# Shaping a minibinder against a ribonuclease P protein

A phenylalanine stands out from a helix of the target, offering a hydrophobic ring beside a β-sheet bordered by lysines and arginines. The target is the ribonuclease P protein component from Candidatus Portnoybacteria, and its partner is a 63-residue minibinder. All structures and outcomes here are computed predictions, untested by experiment.

Target sequence: MLARINRLSKQKDFEAVFKNGGWQQNKYLAVRFMQNGQLASRSAVVVSAKVTKKAVLRNKIRRQITETLAQSWSDIKKGQDLVWVAKNQIITLEPSAIRQVVQELLKRAKLYVR

Starting binder: ESLIELLKRLIEQNEDPAEVGKDGNFVADGIDEDDEDYKELAPFFKRLYIEVNILKKILKILQ

Here is the predicted structure of the unmutated complex.
Amino acid sequence: MLARINRLSKQKDFEAVFKNGGWQQNKYLAVRFMQNGQLASRSAVVVSAKVTKKAVLRNKIRRQITETLAQSWSDIKKGQDLVWVAKNQIITLEPSAIRQVVQELLKRAKLYVR
Amino acid sequence: ESLIELLKRLIEQNEDPAEVGKDGNFVADGIDEDDEDYKELAPFFKRLYIEVNILKKILKILQ
Repeated sequence: MLARINRLSKQKDFEAVFKNGGWQQNKYLAVRFMQNGQLASRSAVVVSAKVTKKAVLRNKIRRQITETLAQSWSDIKKGQDLVWVAKNQIITLEPSAIRQVVQELLKRAKLYVR
Repeated sequence: ESLIELLKRLIEQNEDPAEVGKDGNFVADGIDEDDEDYKELAPFFKRLYIEVNILKKILKILQ
């Protein structure tokens, strides 16, 4: 679970990421990202009812993405705002596959510090 | 880049997140649900849904 300072929740910040940010995606997940001008990176995960009608499953998917980010947070570039949007096909993935998808998109977006 | 190509790219980039706004069903990751700005994110996604559908209509007219 991410600390409060690492959570993106304000409408204006979402608007900025969607309007000006870069993006990467595969058939399971998309990420939008931009520099925020601050020290701390922030993240939000969005799972709509179109992915599944079952709230428990949506929360499970959201937690799996967030836990992957938390486990590698020190390896992610500072000052980034990230918005993750789950796609319908993510429901077919086991938890370990969701972790791999998140890691793949972080690499393709060049969001690791190395 | 042509106007048609730009519209197609904008629709592609925003269609998946816009689906969040279709039903008004937004699931946050359980961070600070008491934050007033967080509770207001649903209207943002609803507007995005409307905007993507407008772009789709414009694209049909131009094609």

That phenylalanine is F14. The binder's second helix covers it and the target's F18 using L41, F44, F45 and L48. Its first helix lies across the target's sheet, and its short strand runs past the target's R58 and R62. Each step mutates the current lead, the best binder so far.

## Step 1: A28I

The binder bearing A28I is predicted to engage the target far more tightly than the starting design does. On the binder's strand, alanine only grazes the target's V45 and R62, whereas isoleucine rests against V46. Binder D29 gains a hydrogen bond to the target's V45 backbone, although binder R47 loses its salt bridge to E15. The larger side chain probably fills a hydrophobic space and seats the strand. A28I is carried forward.

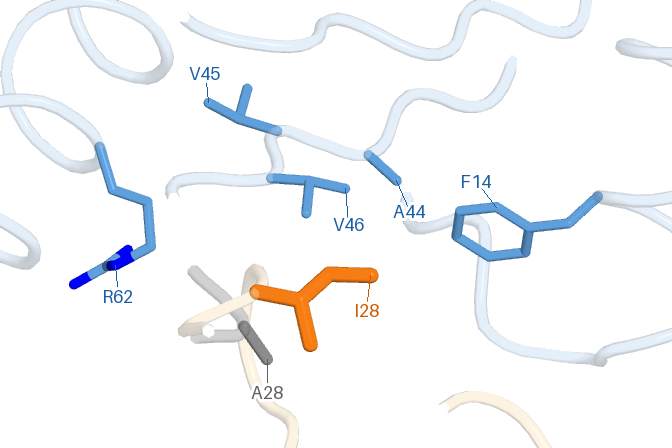
A28I, with the old side chain in gray, the new in orange, and target F14, A44, V45, V46 and R62 in blue. Dashes in these pictures mark polar contacts in a single prediction; the text counts only contacts that most of the models share.

## Step 2: Q13E

Introducing Q13E leaves predicted affinity about the same. This first-helix residue still leans on the target's W23 and adds a salt bridge to R32, which may only repay the cost of desolvating the charges. Glutamine stays.

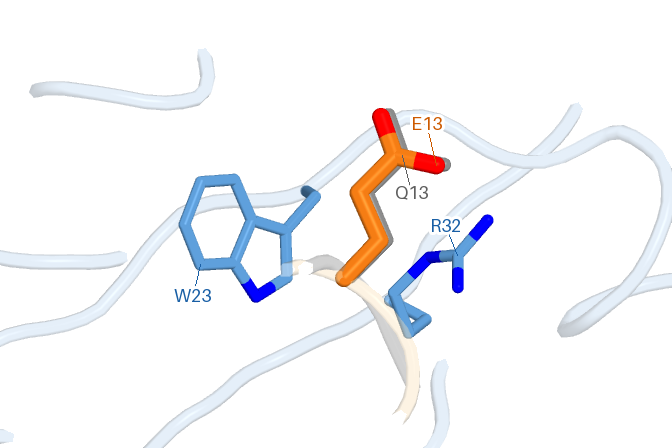
Q13E with target W23 and R32.

## Step 3: L41I

Modeling suggests that with L41I the binder loses a great deal of affinity. The second-helix side chain still meets the target's F14 but trades Q11 for S9. Hydrogen bonds from binder D29 to target V45 and from binder D37 to target S9 disappear. Branching closer to the backbone may shift how the helix sits, and leucine is retained.

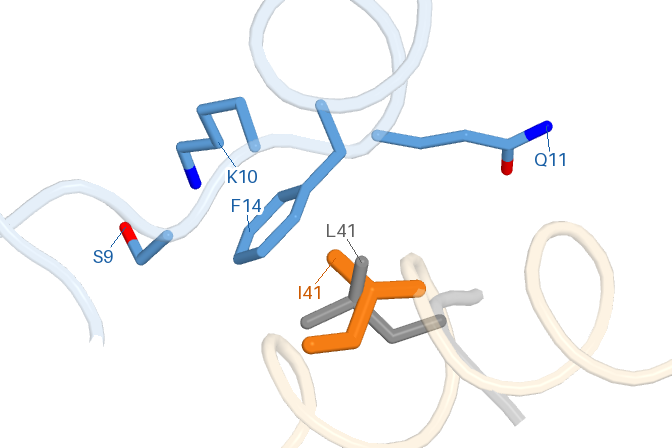
L41I with target S9, K10, Q11 and F14.

## Step 4: G21L and V27D

Grafting G21L and V27D onto the current lead greatly loosens its predicted grip. In the first helix, L21 reaches the target's V46 and V85, but binder V20 no longer nestles against V46 and S48, suggesting crowding. On the strand, D27 keeps its backbone bond to target V47 and forms a salt bridge with R58, yet gives up valine's packing against V47 and N59. Either mutation could be responsible, and neither is kept.

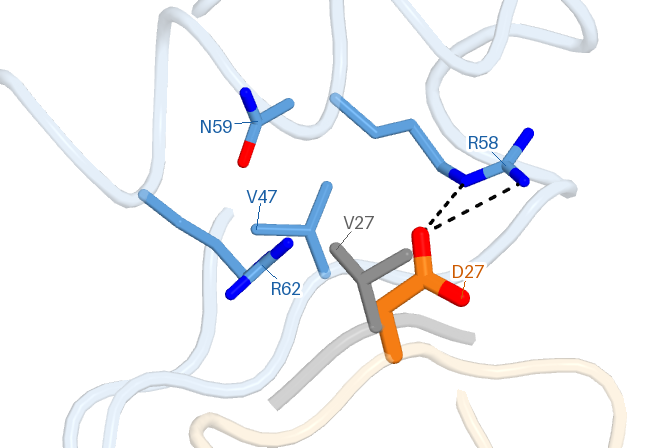
V27D with target V47, R58, N59 and R62.

## Step 5: I31V

The I31V variant underperforms the current lead in predicted binding and is dropped. The shorter loop residue still touches the target's S9, but binder D29 loses its hold on target V45. The missing methyl group may help position the loop.

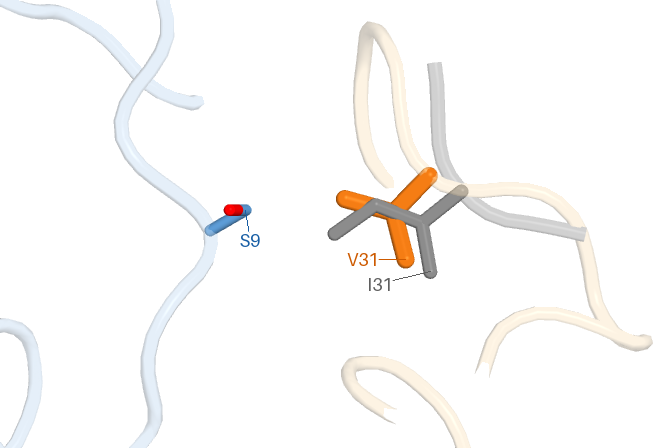
I31V with target S9.

## Step 6: D16A and P17A

The binder bearing D16A and P17A is predicted to engage the target more tightly than the current lead does. In the first helix, position 16 gives up its salt bridge to the target's K87 but now lies against both V85 and K87. Position 17 keeps touching target F18. Alanine may suit the close approach and favor the helix, though the two contributions cannot be separated. Both join the lead.

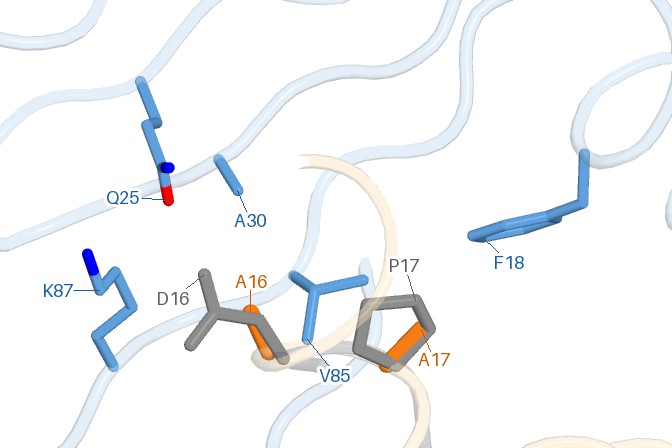
D16A and P17A with target F18, V85 and K87.

## Step 7: Q13M

Introducing Q13M keeps computed affinity roughly level. Glutamine now touches the target's W23 and R32, while methionine touches only W23. A greasier neighbor for that ring seems to offer no advantage, so the lead is unchanged.

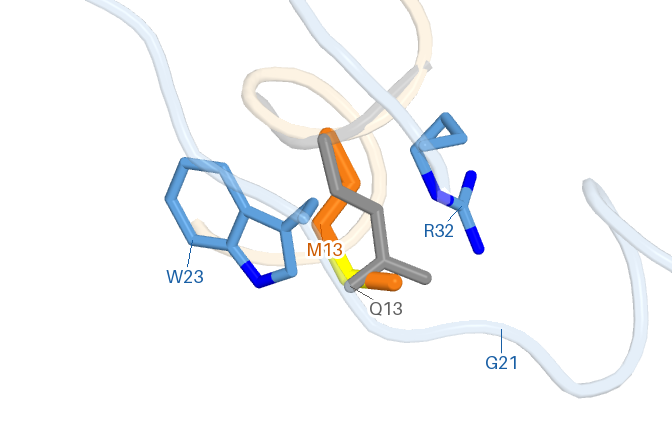
Q13M with target G21, W23 and R32.

## Step 8: N14A and L41M

With N14A and L41M, modeling suggests a large loss of affinity. Alanine cannot make the hydrogen bond from binder N14 to target R32. Methionine preserves leucine's contacts with target Q11 and F14, but binder I28 leaves target A44 and binder D37 loses its bond to S9. The cost cannot be assigned to one mutation, and both are discarded.

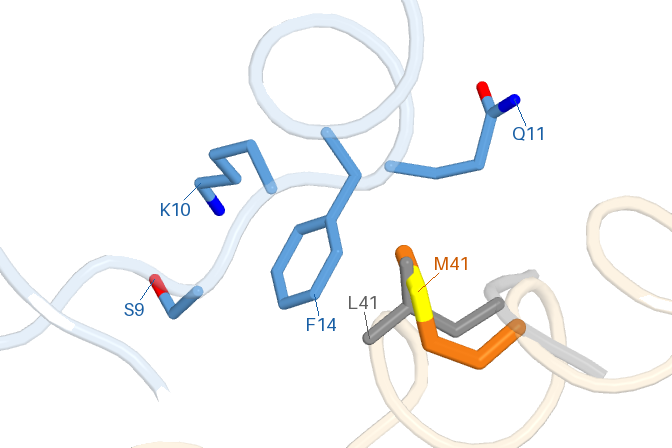
L41M with target S9, K10, Q11 and F14.

## Step 9: E12I and V20H

Adding E12I and V20H to the current lead loosens its modeled grip sharply. In the first helix, I12 preserves the contacts with target W23 and Q25. H20 keeps valine's partners, V46 and S48, reaches V85, and hydrogen-bonds to S48 and the A86 backbone. Meanwhile binder A16 pulls away from target V85, and binder V27 loses its packing against V47. Histidine may be too bulky or polar here, although its effect is not isolated. The pair is set aside.

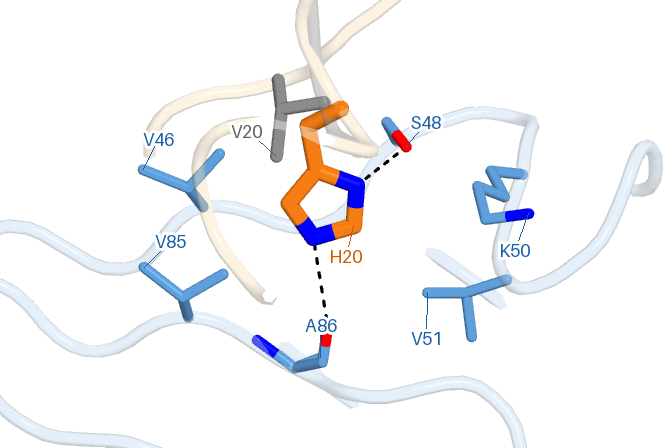
V20H with target V46, S48, V85 and A86.

## Step 10: E12I and I31T

Predicted binding of the variant with E12I and I31T falls short of the current lead. I12 stays on the target's W23 but loses the backbone bond to Q25, and T31 lets go of S9. Binder D29 and D37 lose hydrogen bonds to target T66 and S9, respectively. As with I31V, a less well supported loop is plausible, but E12I may contribute. Neither advances.

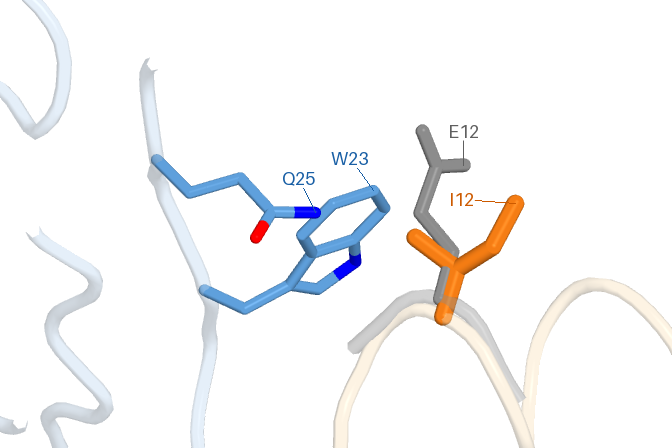
E12I with target W23 and Q25.

## Step 11: D23A

The binder bearing D23A is expected to hold the target more tightly than the current lead does. At the end of the first helix, aspartate merely brushes the target's A49 and K50, with no salt bridge. Alanine settles against both, and binder K22 no longer sits close to the like-charged K50. Closer packing and less repulsion could both help. D23A enters the lead.

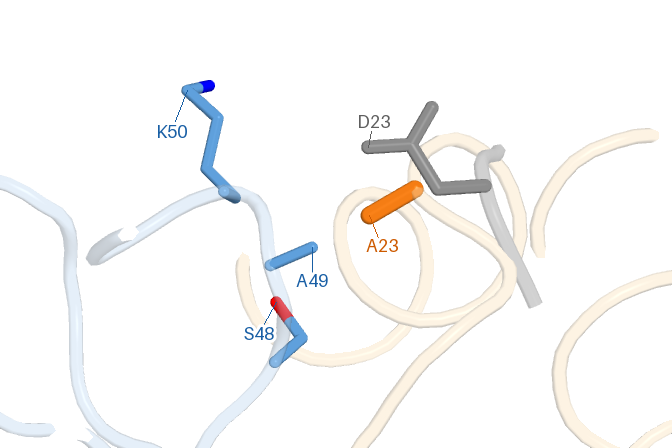
D23A with target S48, A49 and K50.

## Step 12: V20T and L41E

Introducing V20T and L41E lowers predicted affinity steeply. Threonine retains valine's contacts with target V46 and S48. Glutamate adds contacts with S9 and K10 and a bond to the Q11 backbone, but puts a charge against F14, while binder I28 withdraws from target F14 and A44. Both mutations bring polar groups onto hydrophobic surface, a likely cost, and both are rejected.

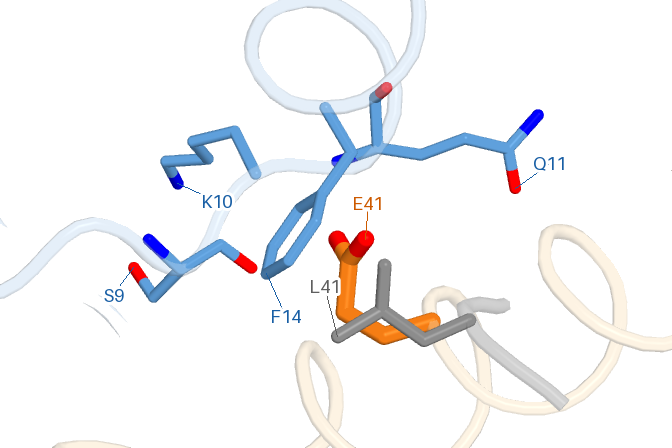
L41E with target S9, K10, Q11 and F14.

## Step 13: N14R

Modeling suggests that the binder loses affinity with N14R. A hydrogen bond from the first helix to the target's R32 gives way to two neighboring positive charges, which presumably repel. Asparagine stays.

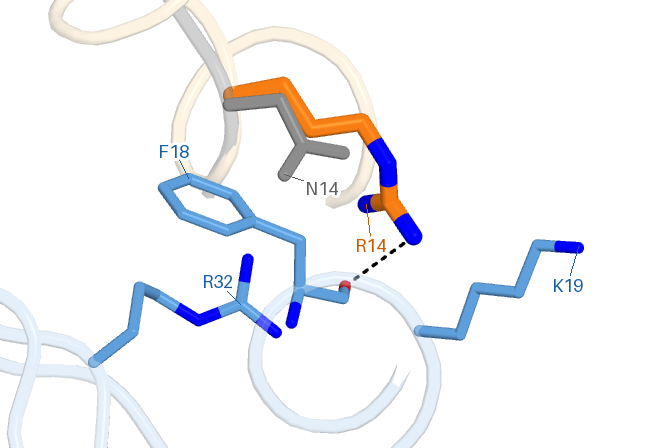
N14R with target F18, K19 and R32.

## Step 14: R47Q

Grafting R47Q onto the current lead leaves its predicted grip essentially unchanged. This second-helix arginine only skims the target's Q11, and glutamine finds no lasting partner, so there is apparently little to lose. The lead keeps R47.

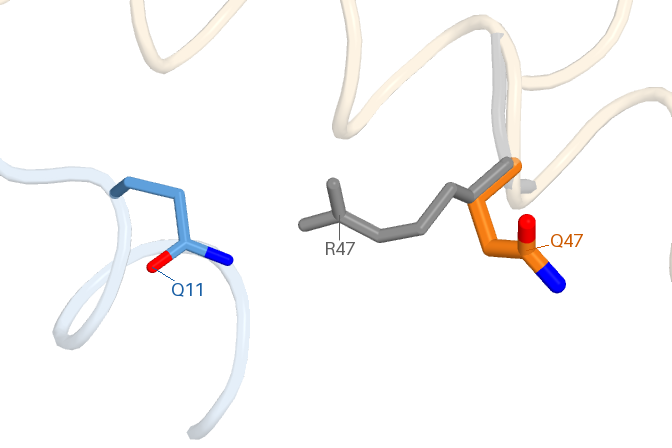
R47Q with target Q11.

## Step 15: I28Q

The I28Q variant falls far below the current lead in computed binding. Isoleucine by now fits among the target's F14, A44 and V46. Glutamine makes no stable contact, and binder D29 loses its hold on target V45. A polar amide seems poorly suited to this hydrophobic recess, so isoleucine remains.

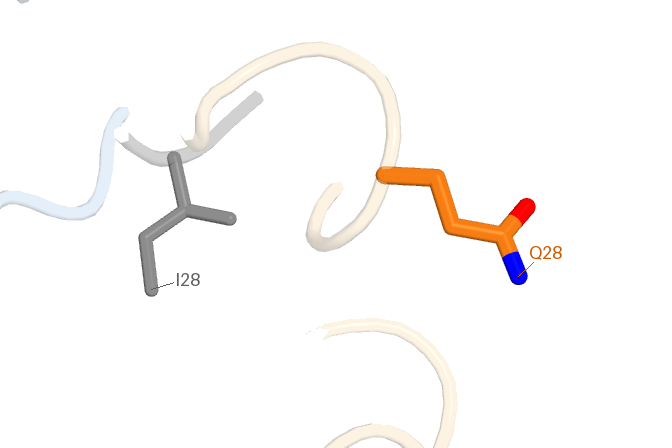
I28Q, with the old binder laid onto the new pose and no target residue near enough to draw.

## Step 16: I28F

The binder bearing I28F is predicted to engage the target less tightly than the current lead does. The ring keeps target V46 and reaches S9 but misses F14 and A44, and binder I31 loses its own contact with S9. The penalty is milder than glutamine's, suggesting that hydrophobicity helps but shape also matters. I28F is not adopted.

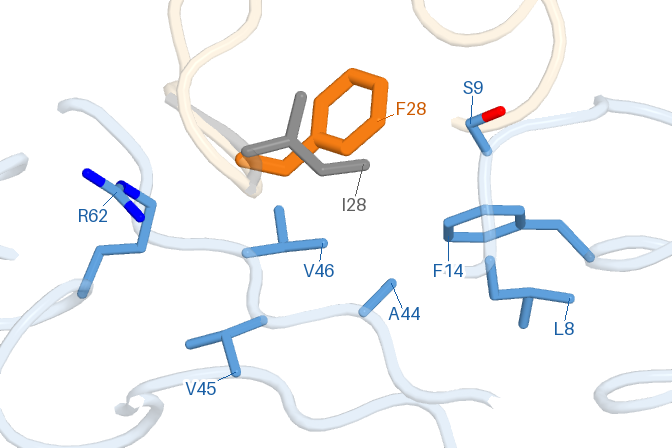
I28F with target S9, F14, A44 and V46.

## Step 17: A16F

Introducing A16F greatly lowers predicted affinity. Alanine sits against the target's V85 and K87, whereas phenylalanine keeps K87 but exchanges V85 for Q25. There is probably too little room for a ring where the methyl group fits, and alanine is retained.

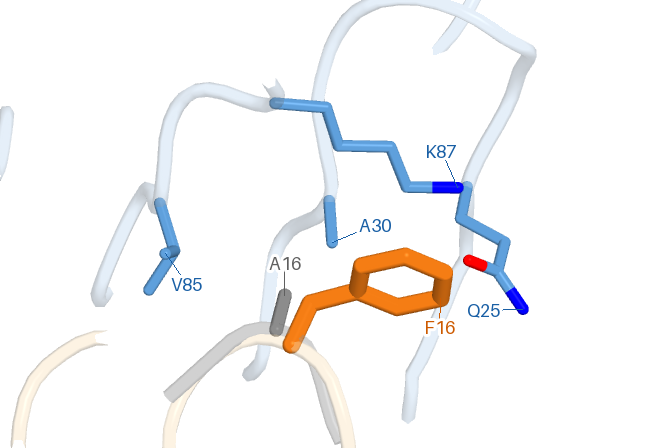
A16F with target Q25, A30, V85 and K87.

## The design with D16A, P17A, D23A and A28I

The best design overall is the lead from step 11. It is predicted to bind far better than the starting binder, and its interface is modeled with confidence.

Final binder: ESLIELLKRLIEQNEAAAEVGKAGNFVIDGIDEDDEDYKELAPFFKRLYIEVNILKKILKILQ

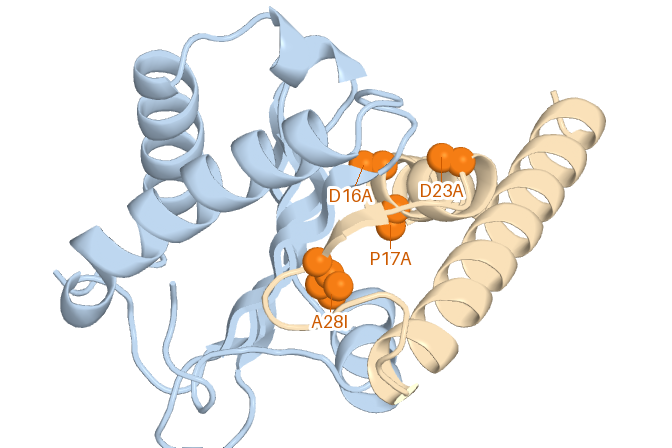
The final complex, with the target in pale blue, the binder in pale orange and the mutated side chains as orange spheres.

## What this target wants

The predictions favor well-fitted hydrophobic side chains over the target's F14, F18 and V46. The clearest case is binder position 28, where isoleucine beats alanine, glutamine and phenylalanine. Leucine is preferred to isoleucine at 41, and isoleucine to valine at 31. Binder V20 and V27 also look worth keeping, though they change only in paired mutations. F26, F44, F45 and L48 complete the binder's hydrophobic face but are never varied.

Along the binder's first helix, the models favor alanine at 23 and at 16 and 17 together, with asparagine at 14 bonding to target R32. Binder N25 and V27 pair with the target's backbone, while D29 and D37 supply hydrogen bonds that often vanish in poorer variants. Positions 13 and 47 tolerate the substitutions tried.

The predictions argue against bulk at 16, positive charge facing target R32, and polar groups on the hydrophobic patch. Basic as this target is, an added salt bridge is no assurance of better predicted binding, and the gains here accompany snug nonpolar contact.